# Varying a minibinder against D-aminoacyl-tRNA deacylase

The surface of D-aminoacyl-tRNA deacylase covered by this 64-residue minibinder consisted mostly of loops, which presented histidine and tyrosine rings, exposed backbone and scattered charges.

Target sequence: MDYLLISSETDPASQNLKKHVENYGYSVFNIEKKSTQTNYSEFPQSEMYIFLSKHASESKKPTLTVHTPGNLTDDNSHGGNPEEISPCNPVFNTLMLQNMNKYNEMEEYKELGFDVSFEVLHHGPTDLKAPSAFVEIGSSEEQWQIDDAAEIITNSLIDTLNSIQNSEYDEKEKIIGIGGGHYSPKFTKLALREEYYVGYLTPKHAKLSENILNQLTSKQEFDFIGIDWKGLYGEDKRKYVEFFDENDISWQRV

Starting binder: PEDNVEPYAIGDDPILVIDDPIVYLNGKQYPIEGQKELVKLFRKKGKKITEKEYEKLLEAINKR

Computed backbone of the complex, before any changes:
């Protein structure tokens, strides 16, 4: 699989990650602007786009995360276009999560205090022409430049890319996850238990239009929609289930 | 990890403040510009409610 690693000059976690992947001999496409504010025309053609990035949170919680970019809303101030999502590779996102968890639990790293999880769709770029992911160190300046955090992500990325390049991963059902909070704890747990390959994730508080539901089901390979039943408002789950049933889209409570 | 979710009401208008602050007013996400000042206002002026109460107010908005 051909891939492009992308870093941003203005992002200190991104520059930390760039340094670490380059030390292992990997090339990085470095840009001047915020990664979230880019579009497809700024990158050479590739089969996968992988952004090396920070995660920022008011909570300042130490995190290592992976997710695909996209905008579920009419508001595009977080980058990209309204109601548009970039394509997703559920195998990449899940293997990356599992590998980050594996390294994070090693004796030399476990005392760093990082949590490993997914994130939901929440920012651009939204118009990429191939599967994409953000791999991130969070959630504040205290974490962004930690060398060992970048080592965990770098080794996890190398292992993930090698597994995909060599087709060295088990056959499992691929799912789209709907419901829950920003870090998607239900689907993070399912992926860490090796139950499914999890791709797109949407949160409880975002209202999914029919346009978004169509994009989720056309821009990723999937076997069924996984619904975090207690992680959605009642009106919303009725509306989404009706859409799935009307369009013969397979779904399950998880 | 779990995200911080802070539901509020101002009158019958449901407001949701989420960590890395994102604000939803009446179920629509607010633009990032000016968001920090709105978060301060809603935390100060908003009546803290439960998430169940938030859901009921949101359902009422959707029926208007």
């Amino acid at each position: 699989m051909d891939y492009l690693l992308i870093s941003s000059e203005t992002d200190p976690a991104s520059q930390n990650l760039k340094k670490h992947v380059e030390n292992y001999g990997y090339s990085v496409f470095n840009i001047e602007k915020k990664s979230t504010q880019t579009n497809y025309s700024e990158f050479p053609q590739s089969e996968m786009y992988i952004f090396l990035s920070k995660h920022a949170s008011e909570s300042k919680k130490p995190t290592l995360t992976v997710h695909t970019p996209g905008n579920l809303t009419d508001d595009n101030s977080h980058g990209g276009n309204p109601e548009e999502i970039s394509p997703c590779n559920p195998v990449f996102n899940t293997l990356m999560l599992q590998n980050m968890n594996k390294y994070n639990e090693m004796e030399e790293y476990k005392e760093l205090g990082f949590d490993v999880s997914f994130e939901v769709l929440h920012h651009g770029p939204t118009d990429l022409k191939a599967p994409s992911a953000f791999v991130e160190i969070g959630s504040s300046e205290e974490q962004w430049q930690i060398d060992d955090a970048a080592e965990i992500i770098t080794n996890s990325l190398i292992d993930t890319l090698n597994s995909i390049q060599n087709s060295e991963y088990d056959e499992k059902e691929k799912i789209i996850g709907i419901g829950g909070g920003h870090y998607s704890p239900k689907f993070t747990k399912l992926a860490l238990r090796e139950e499914y390959y999890v791709g797109y994730l949407t949160p409880k508080h975002a209202k999914l239009s029919e346009n978004i539901l169509n994009q989720l089901t056309s821009k990723q390979e999937f076997d069924f929609i996984g619904i975090d039943w207690k992680g959605l408002y009642g009106e919303d789950k009725r509306k989404y289930v009706e859409f799935f049933d009307e369009n013969d889209i397979s779904w399950q409570r998880v | 990890p779990e995200d911080n979710v802070e539901p509020y009401a101002i009158g019958d208008d449901p407001i949701l403040v989420i960590d890395d602050p994102i604000v939803y007013l009446n179920g629509k996400q607010y633009p990032i510009e000016g968001q920090k000042e709105l978060v301060k206002l809603f935390r100060k002026k908003g009546k803290k409610i439960t998430e169940k109460e938030y859901e009921k107010l949101l359902e009422a908005i959707n029926k208007r």

All structures and binding changes described here were predicted by computation, not observed. Each variant was made from the running best and compared with it.

## P1M

Pro1, in the binder's opening loop, lay against target residues Lys61, Asp115, Ser117 and Tyr183. The computed verdict on P1M was that it stabilized binding, and it became the running best. Met1 traded Ser117 for the target's Thr63 and kept the other partners. Its longer, flexible side chain may have fitted this patch better than the proline ring.

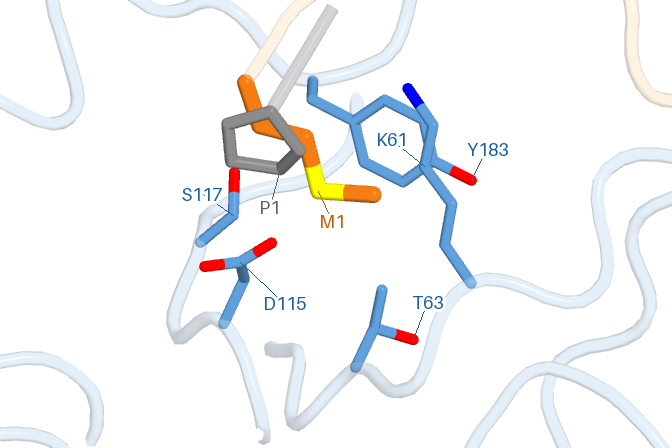
P1M, with the old side chain in gray, the new one in orange, and target Lys61, Thr63, Asp115, Ser117 and Tyr183 in blue. Throughout, dashed lines are the polar contacts of just the one model drawn; some don't hold up in repeat predictions, and the text doesn't count them.

## Y24F

Tyr24, on the binder's third strand, rested on target His205. In the Y24F variant, predicted binding was weaker than in the running best. Phe24 still met His205, so the contacts did not explain why losing the hydroxyl mattered.

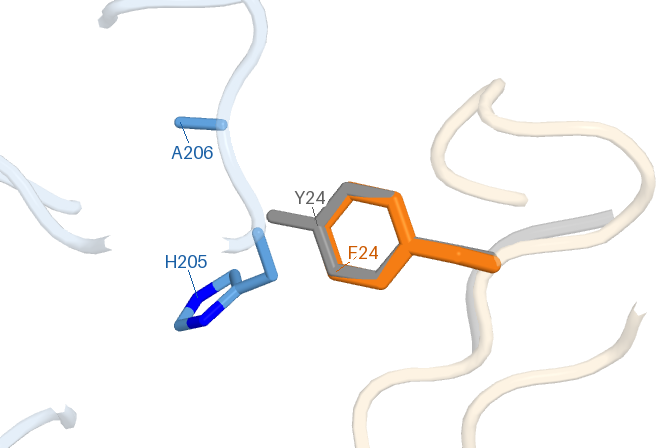
Y24F beside target His205 and Ala206.

## V5Q

The binder's loop residue Val5 had no lasting contact with the target. With V5Q, the modelled grip was about the same, and valine stayed. Gln5 found no steady partner either, although the binder adopted a different pose.

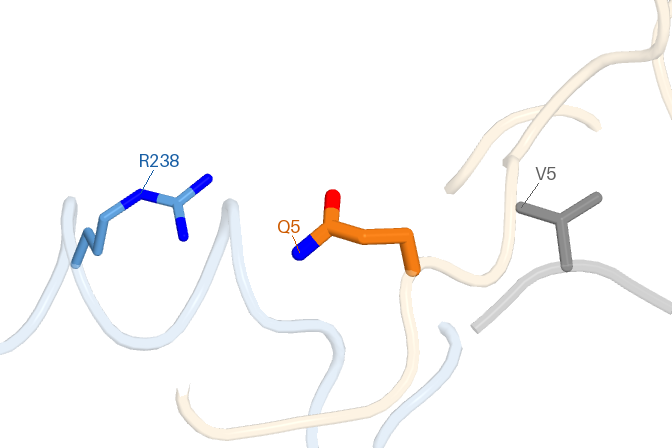
V5Q with target Arg238, the old binder superimposed on the new pose.

## Q29F

Gln29, on the binder's fourth strand, touched target Thr73 and hydrogen-bonded to Asp75 and His78. Q29F greatly impaired predicted binding. The variant could not be placed reliably on the target, possibly because a phenyl ring cannot replace an amide's hydrogen bonds.

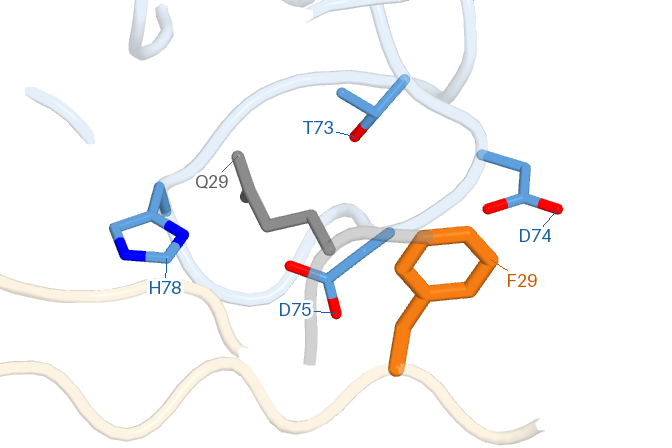
Q29F overlaid on the earlier pose, with target Thr73, Asp74, Asp75 and His78.

## Y30R

Tyr30, on the same binder strand, only grazed target Asp75. The Y30R variant's engagement with the target was predicted to intensify, and the mutation joined P1M in the running best. Arg30 brushed target Asp75 and His78, while binder Asn62 lost its packing against target Glu235. A positive charge near Asp75 may have helped, though such faint contacts are thin evidence.

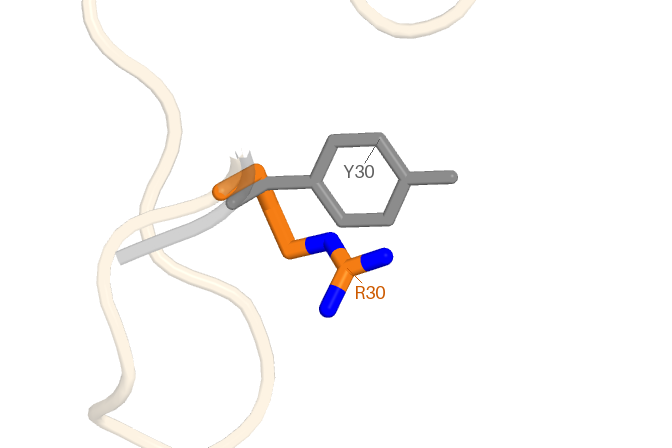
Y30R, with no target residue near enough to draw.

## L58Y

Leu58, in the binder's second helix, leaned on target Tyr233. L58Y was computed to be strongly destabilizing for binding. Yet Tyr58 kept Tyr233, reached target Lys207 and hydrogen-bonded to Asp236. Other contacts formed too, but binder Glu55 lost its hydrogen bond to target Gly234, and binder Ile32 its packing against target Ser77. Accommodating the larger ring may have cost more than the added contacts returned.

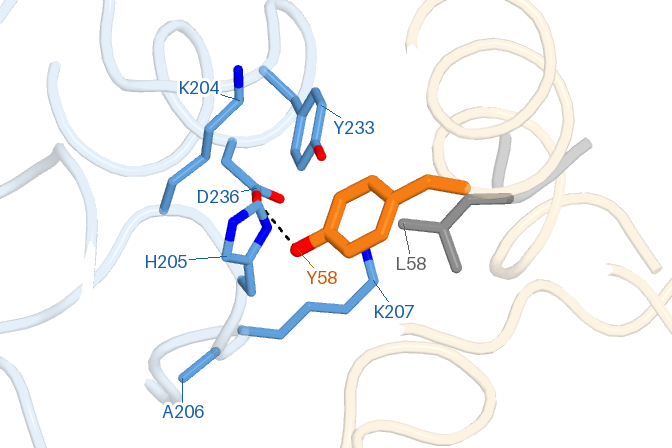
L58Y among target residues including Lys207, Tyr233 and Asp236.

## I32M

The binder's loop residue Ile32 nestled against target Ser77 and His78, its backbone hydrogen-bonding to Ser77. In the I32M variant, the modelled association was weaker than in the running best. Met32 kept all these contacts, so any reason is tentative: a flexible methionine may cost more to hold still than a branched isoleucine.

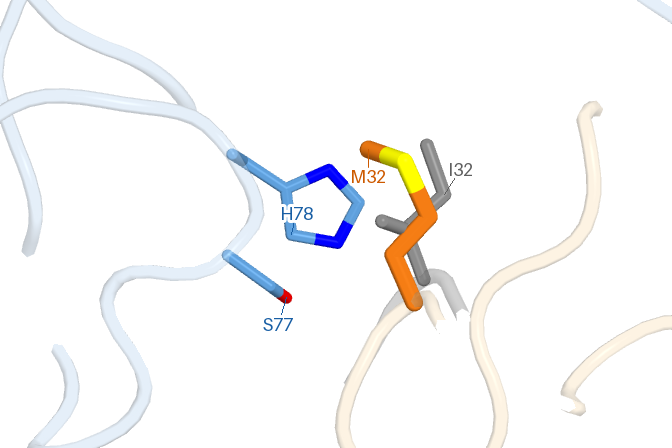
I32M beside target Ser77 and His78.

## D3Y

Asp3, in the binder's opening loop, lay against target Gly181, His182 and Tyr183 and hydrogen-bonded to the His182 backbone. With D3Y, the binder was predicted to grip worse. Tyr3 still touched His182 and Tyr183 but lost Gly181 and the hydrogen bond. Binder Glu2 gained target Pro185, while binder Met1 left target Lys61. A small carboxylate probably suited the exposed backbone better than a bulky ring.

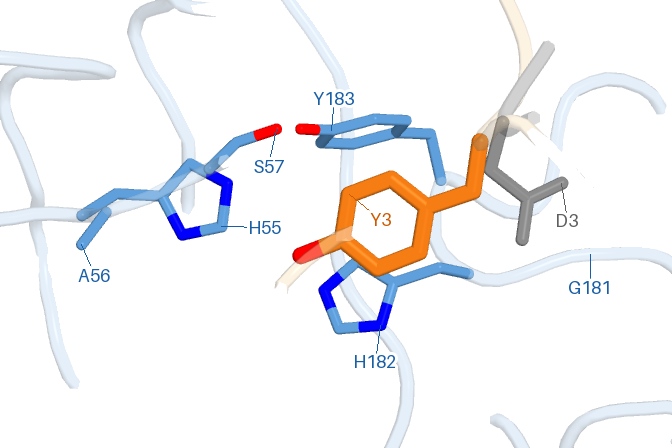
D3Y with target residues including Gly181, His182 and Tyr183.

## D3E

D3E kept the charge of binder Asp3 but lengthened the side chain facing target Gly181, His182 and Tyr183. The mutation impaired computed binding. Glu3 preserved both the packing and the hydrogen bond, leaving no explanation in the contacts, although the extra methylene may have fitted awkwardly in this pose.

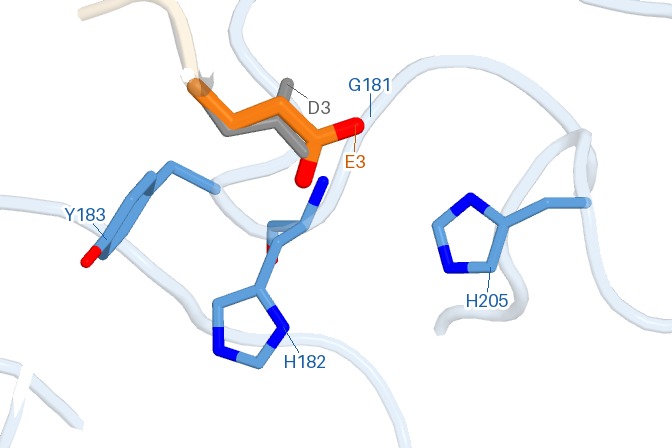
D3E with target Gly181, His182, Tyr183 and His205.

## Q29N

Q29N shortened binder Gln29, which at this stage touched target Thr73 and hydrogen-bonded to His78. The variant's predicted engagement faded sharply. Asn29 retained Thr73 but lost the hydrogen bond. Together with Q29F, this suggested that the site needed both a polar group and the reach of glutamine.

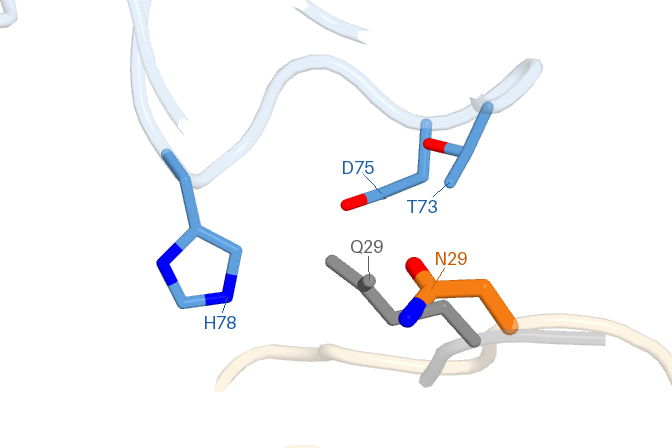
Q29N with target Thr73, Asp75 and His78.

## D19N

Asp19, on the binder's second strand, hydrogen-bonded to target Ser57 and Ser59 and to the backbone of Glu58 and Ser59, despite Glu58's like charge. The predicted verdict on D19N was severe destabilization of binding. No dependable pose emerged. Asparagine removes the charge and swaps an acceptor oxygen for a donor group, which plausibly broke this network and outweighed any relief from repulsion.

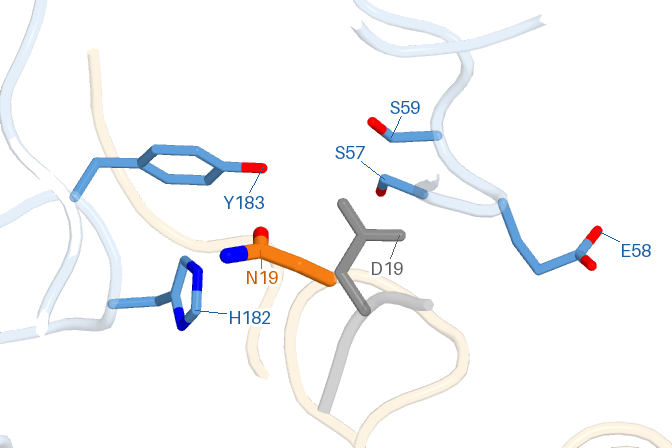
D19N with target residues including Ser57, Glu58 and Ser59.

## E55V

Glu55, in the binder's second helix, lay along target Tyr233 and hydrogen-bonded to the Gly234 backbone. In the E55V variant, computed binding was far weaker than in the running best. The binder's placement was uncertain. Valine's side chain cannot form that bond and is less suited to helices, and either could have contributed.

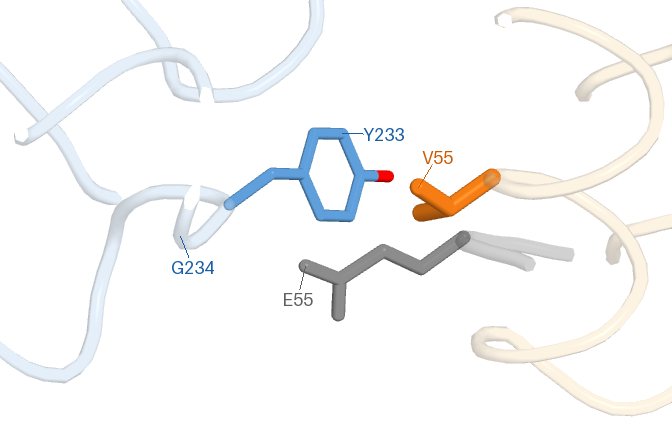
E55V beside target Tyr233 and Gly234.

## E2F

Glu2, in the binder's opening loop, only skimmed target Lys61, Tyr183 and Pro185. With E2F, the binder was expected to grip far worse. It had no trustworthy pose, and the light original contacts did not account for so large a loss.

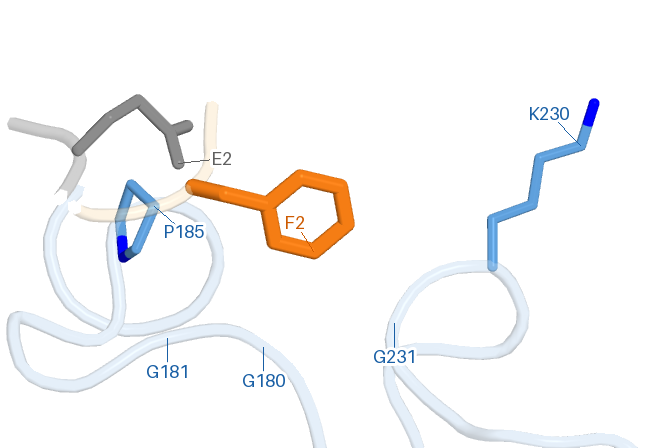
E2F with target Gly180, Gly181, Pro185, Lys230 and Gly231.

## E55F

E55F put an aromatic ring where binder Glu55 met target Tyr233 and Gly234. It severely impaired modelled binding, and no reliable arrangement emerged. With both a small and a large hydrophobic replacement faring badly, loss of the carboxylate seemed the likeliest shared cause.

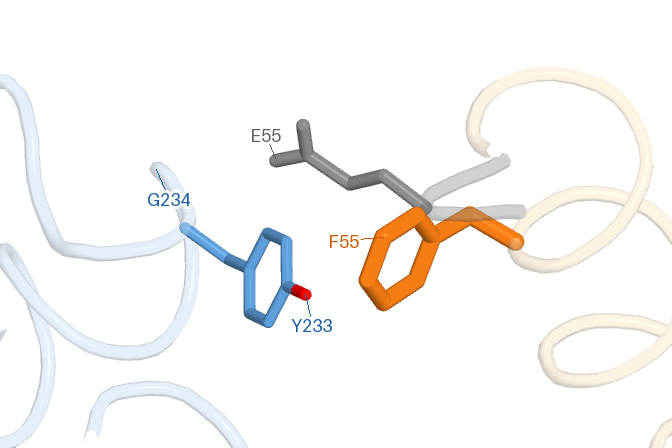
E55F beside target Tyr233 and Gly234.

## E51W

Glu51, also in the binder's second helix, formed a salt bridge with target Lys204. The E51W variant's engagement was predicted to fade. Trp51 found no steady partner and the pose shifted: binder Asp3 lost its hydrogen bond to the target's His182 backbone, while binder Asp19 gained one. The new contacts apparently did not make up for the missing charge pair.

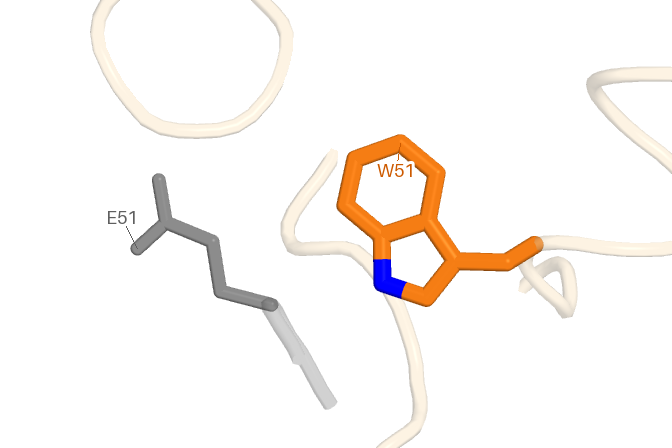
E51W, with the old binder superimposed on the new pose and no target residue near enough to draw.

## P7L

Pro7, on the binder's first strand, made no persistent target contact. P7L was computed to be strongly stabilizing for binding, and it joined P1M/Y30R in the running best.

Leu7 only brushed target His205 and Tyr233, but the pose shifted. Binder Asp3 moved its hydrogen bond from the backbone of target His182 to that of Gly181, and its packing from Gly181 to Pro185. Binder Val17 gained target His205, while binder Met1 left target Lys61. Proline restricts the backbone and lacks the amide hydrogen used in strand pairing, so replacing it may have let the whole binder settle more favorably.

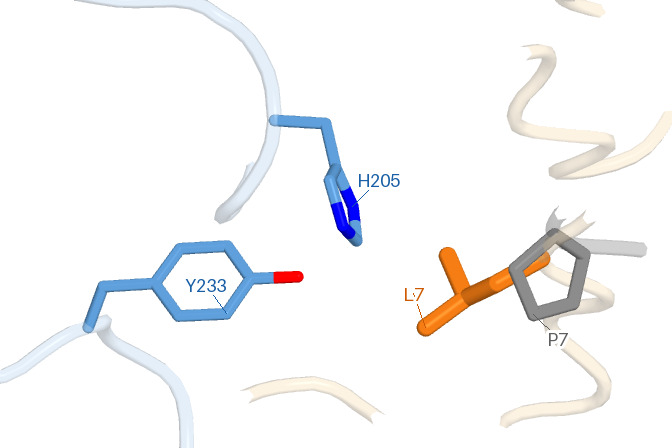
P7L near target His205 and Tyr233.

## V39T

Val39, in the binder's first helix, made glancing contact with target Glu58. In the V39T variant, predicted binding was weaker than in the running best. Thr39 touched Glu58 just as lightly. Binder Asp20 and Gln29 gained hydrogen bonds to target Ser57 and His78, respectively, while binder Pro31 and Ile32 lost their packing against target His78 and Glu58. The added hydroxyl may have acted indirectly, by unsettling nonpolar packing.

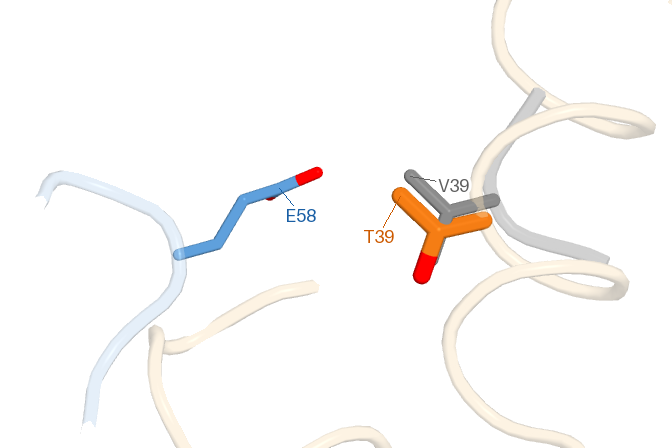
V39T near target Glu58.

## D3E on P1M/P7L/Y30R

In the shifted pose, binder Asp3 hydrogen-bonded to the target's Gly181 backbone and touched Pro185. With D3E, the predicted grip was about the same, so aspartate stayed. Glu3 kept those contacts and added packing against target Gly180 and Gly181, perhaps offset by repulsion from nearby target Asp228. The same mutation had been unfavorable earlier, suggesting that its effect depended on the pose.

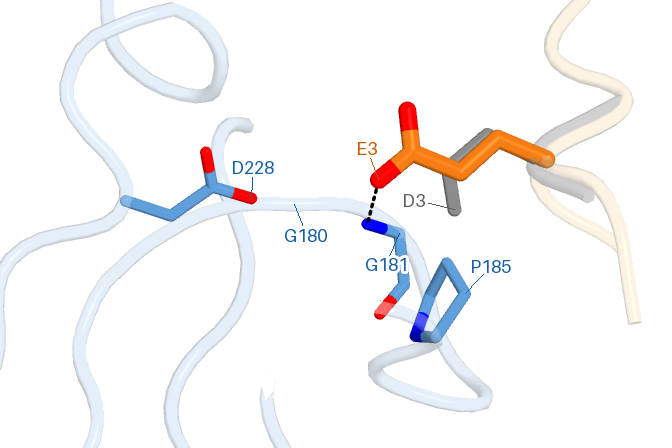
D3E with target Gly180, Gly181, Pro185 and Asp228.

## P1M/P7L/Y30R and the target's preferences

The overall best was P1M/P7L/Y30R, predicted to bind far better than the start, with a confidently modelled interface.

Final binder: MEDNVELYAIGDDPILVIDDPIVYLNGKQRPIEGQKELVKLFRKKGKKITEKEYEKLLEAINKR

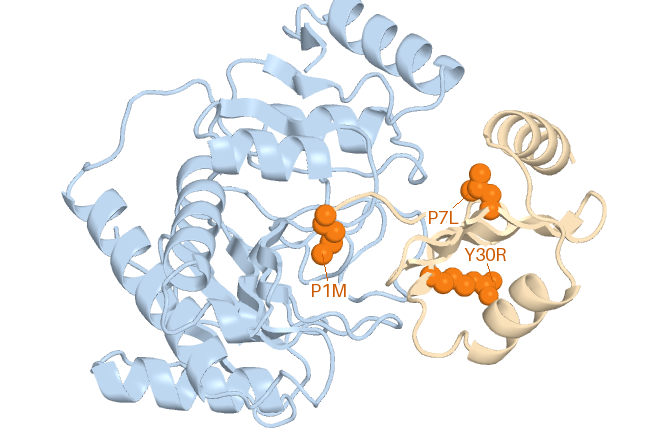
The final complex, with the target in pale blue, the binder in pale orange and the side chains changed by P1M/P7L/Y30R as orange spheres.

Target rings carried much of the final interface. His205 supported binder Val17, Tyr24 and Tyr54, and Tyr233 supported binder Glu51, Tyr54 and Glu55. The binder's Asp19, Asp20 and Pro21 spanned the target loops around Ser57 and His182, while binder Arg43 and Glu51 formed salt bridges with target Glu58 and Lys204.

On the binder, the predictions favored acidic side chains at positions 2, 3, 19, 51 and 55, glutamine at 29, tyrosine at 24, and branched nonpolar residues at 32, 39 and 58, although most of these were tested only before P7L shifted the pose. They also favored methionine at 1, leucine at 7 and arginine at 30, the last two with little direct contact. They argued against replacing those acids with hydrophobic or neutral residues, shortening Gln29, or putting a ring at 29 or 58, even where doing so added contacts.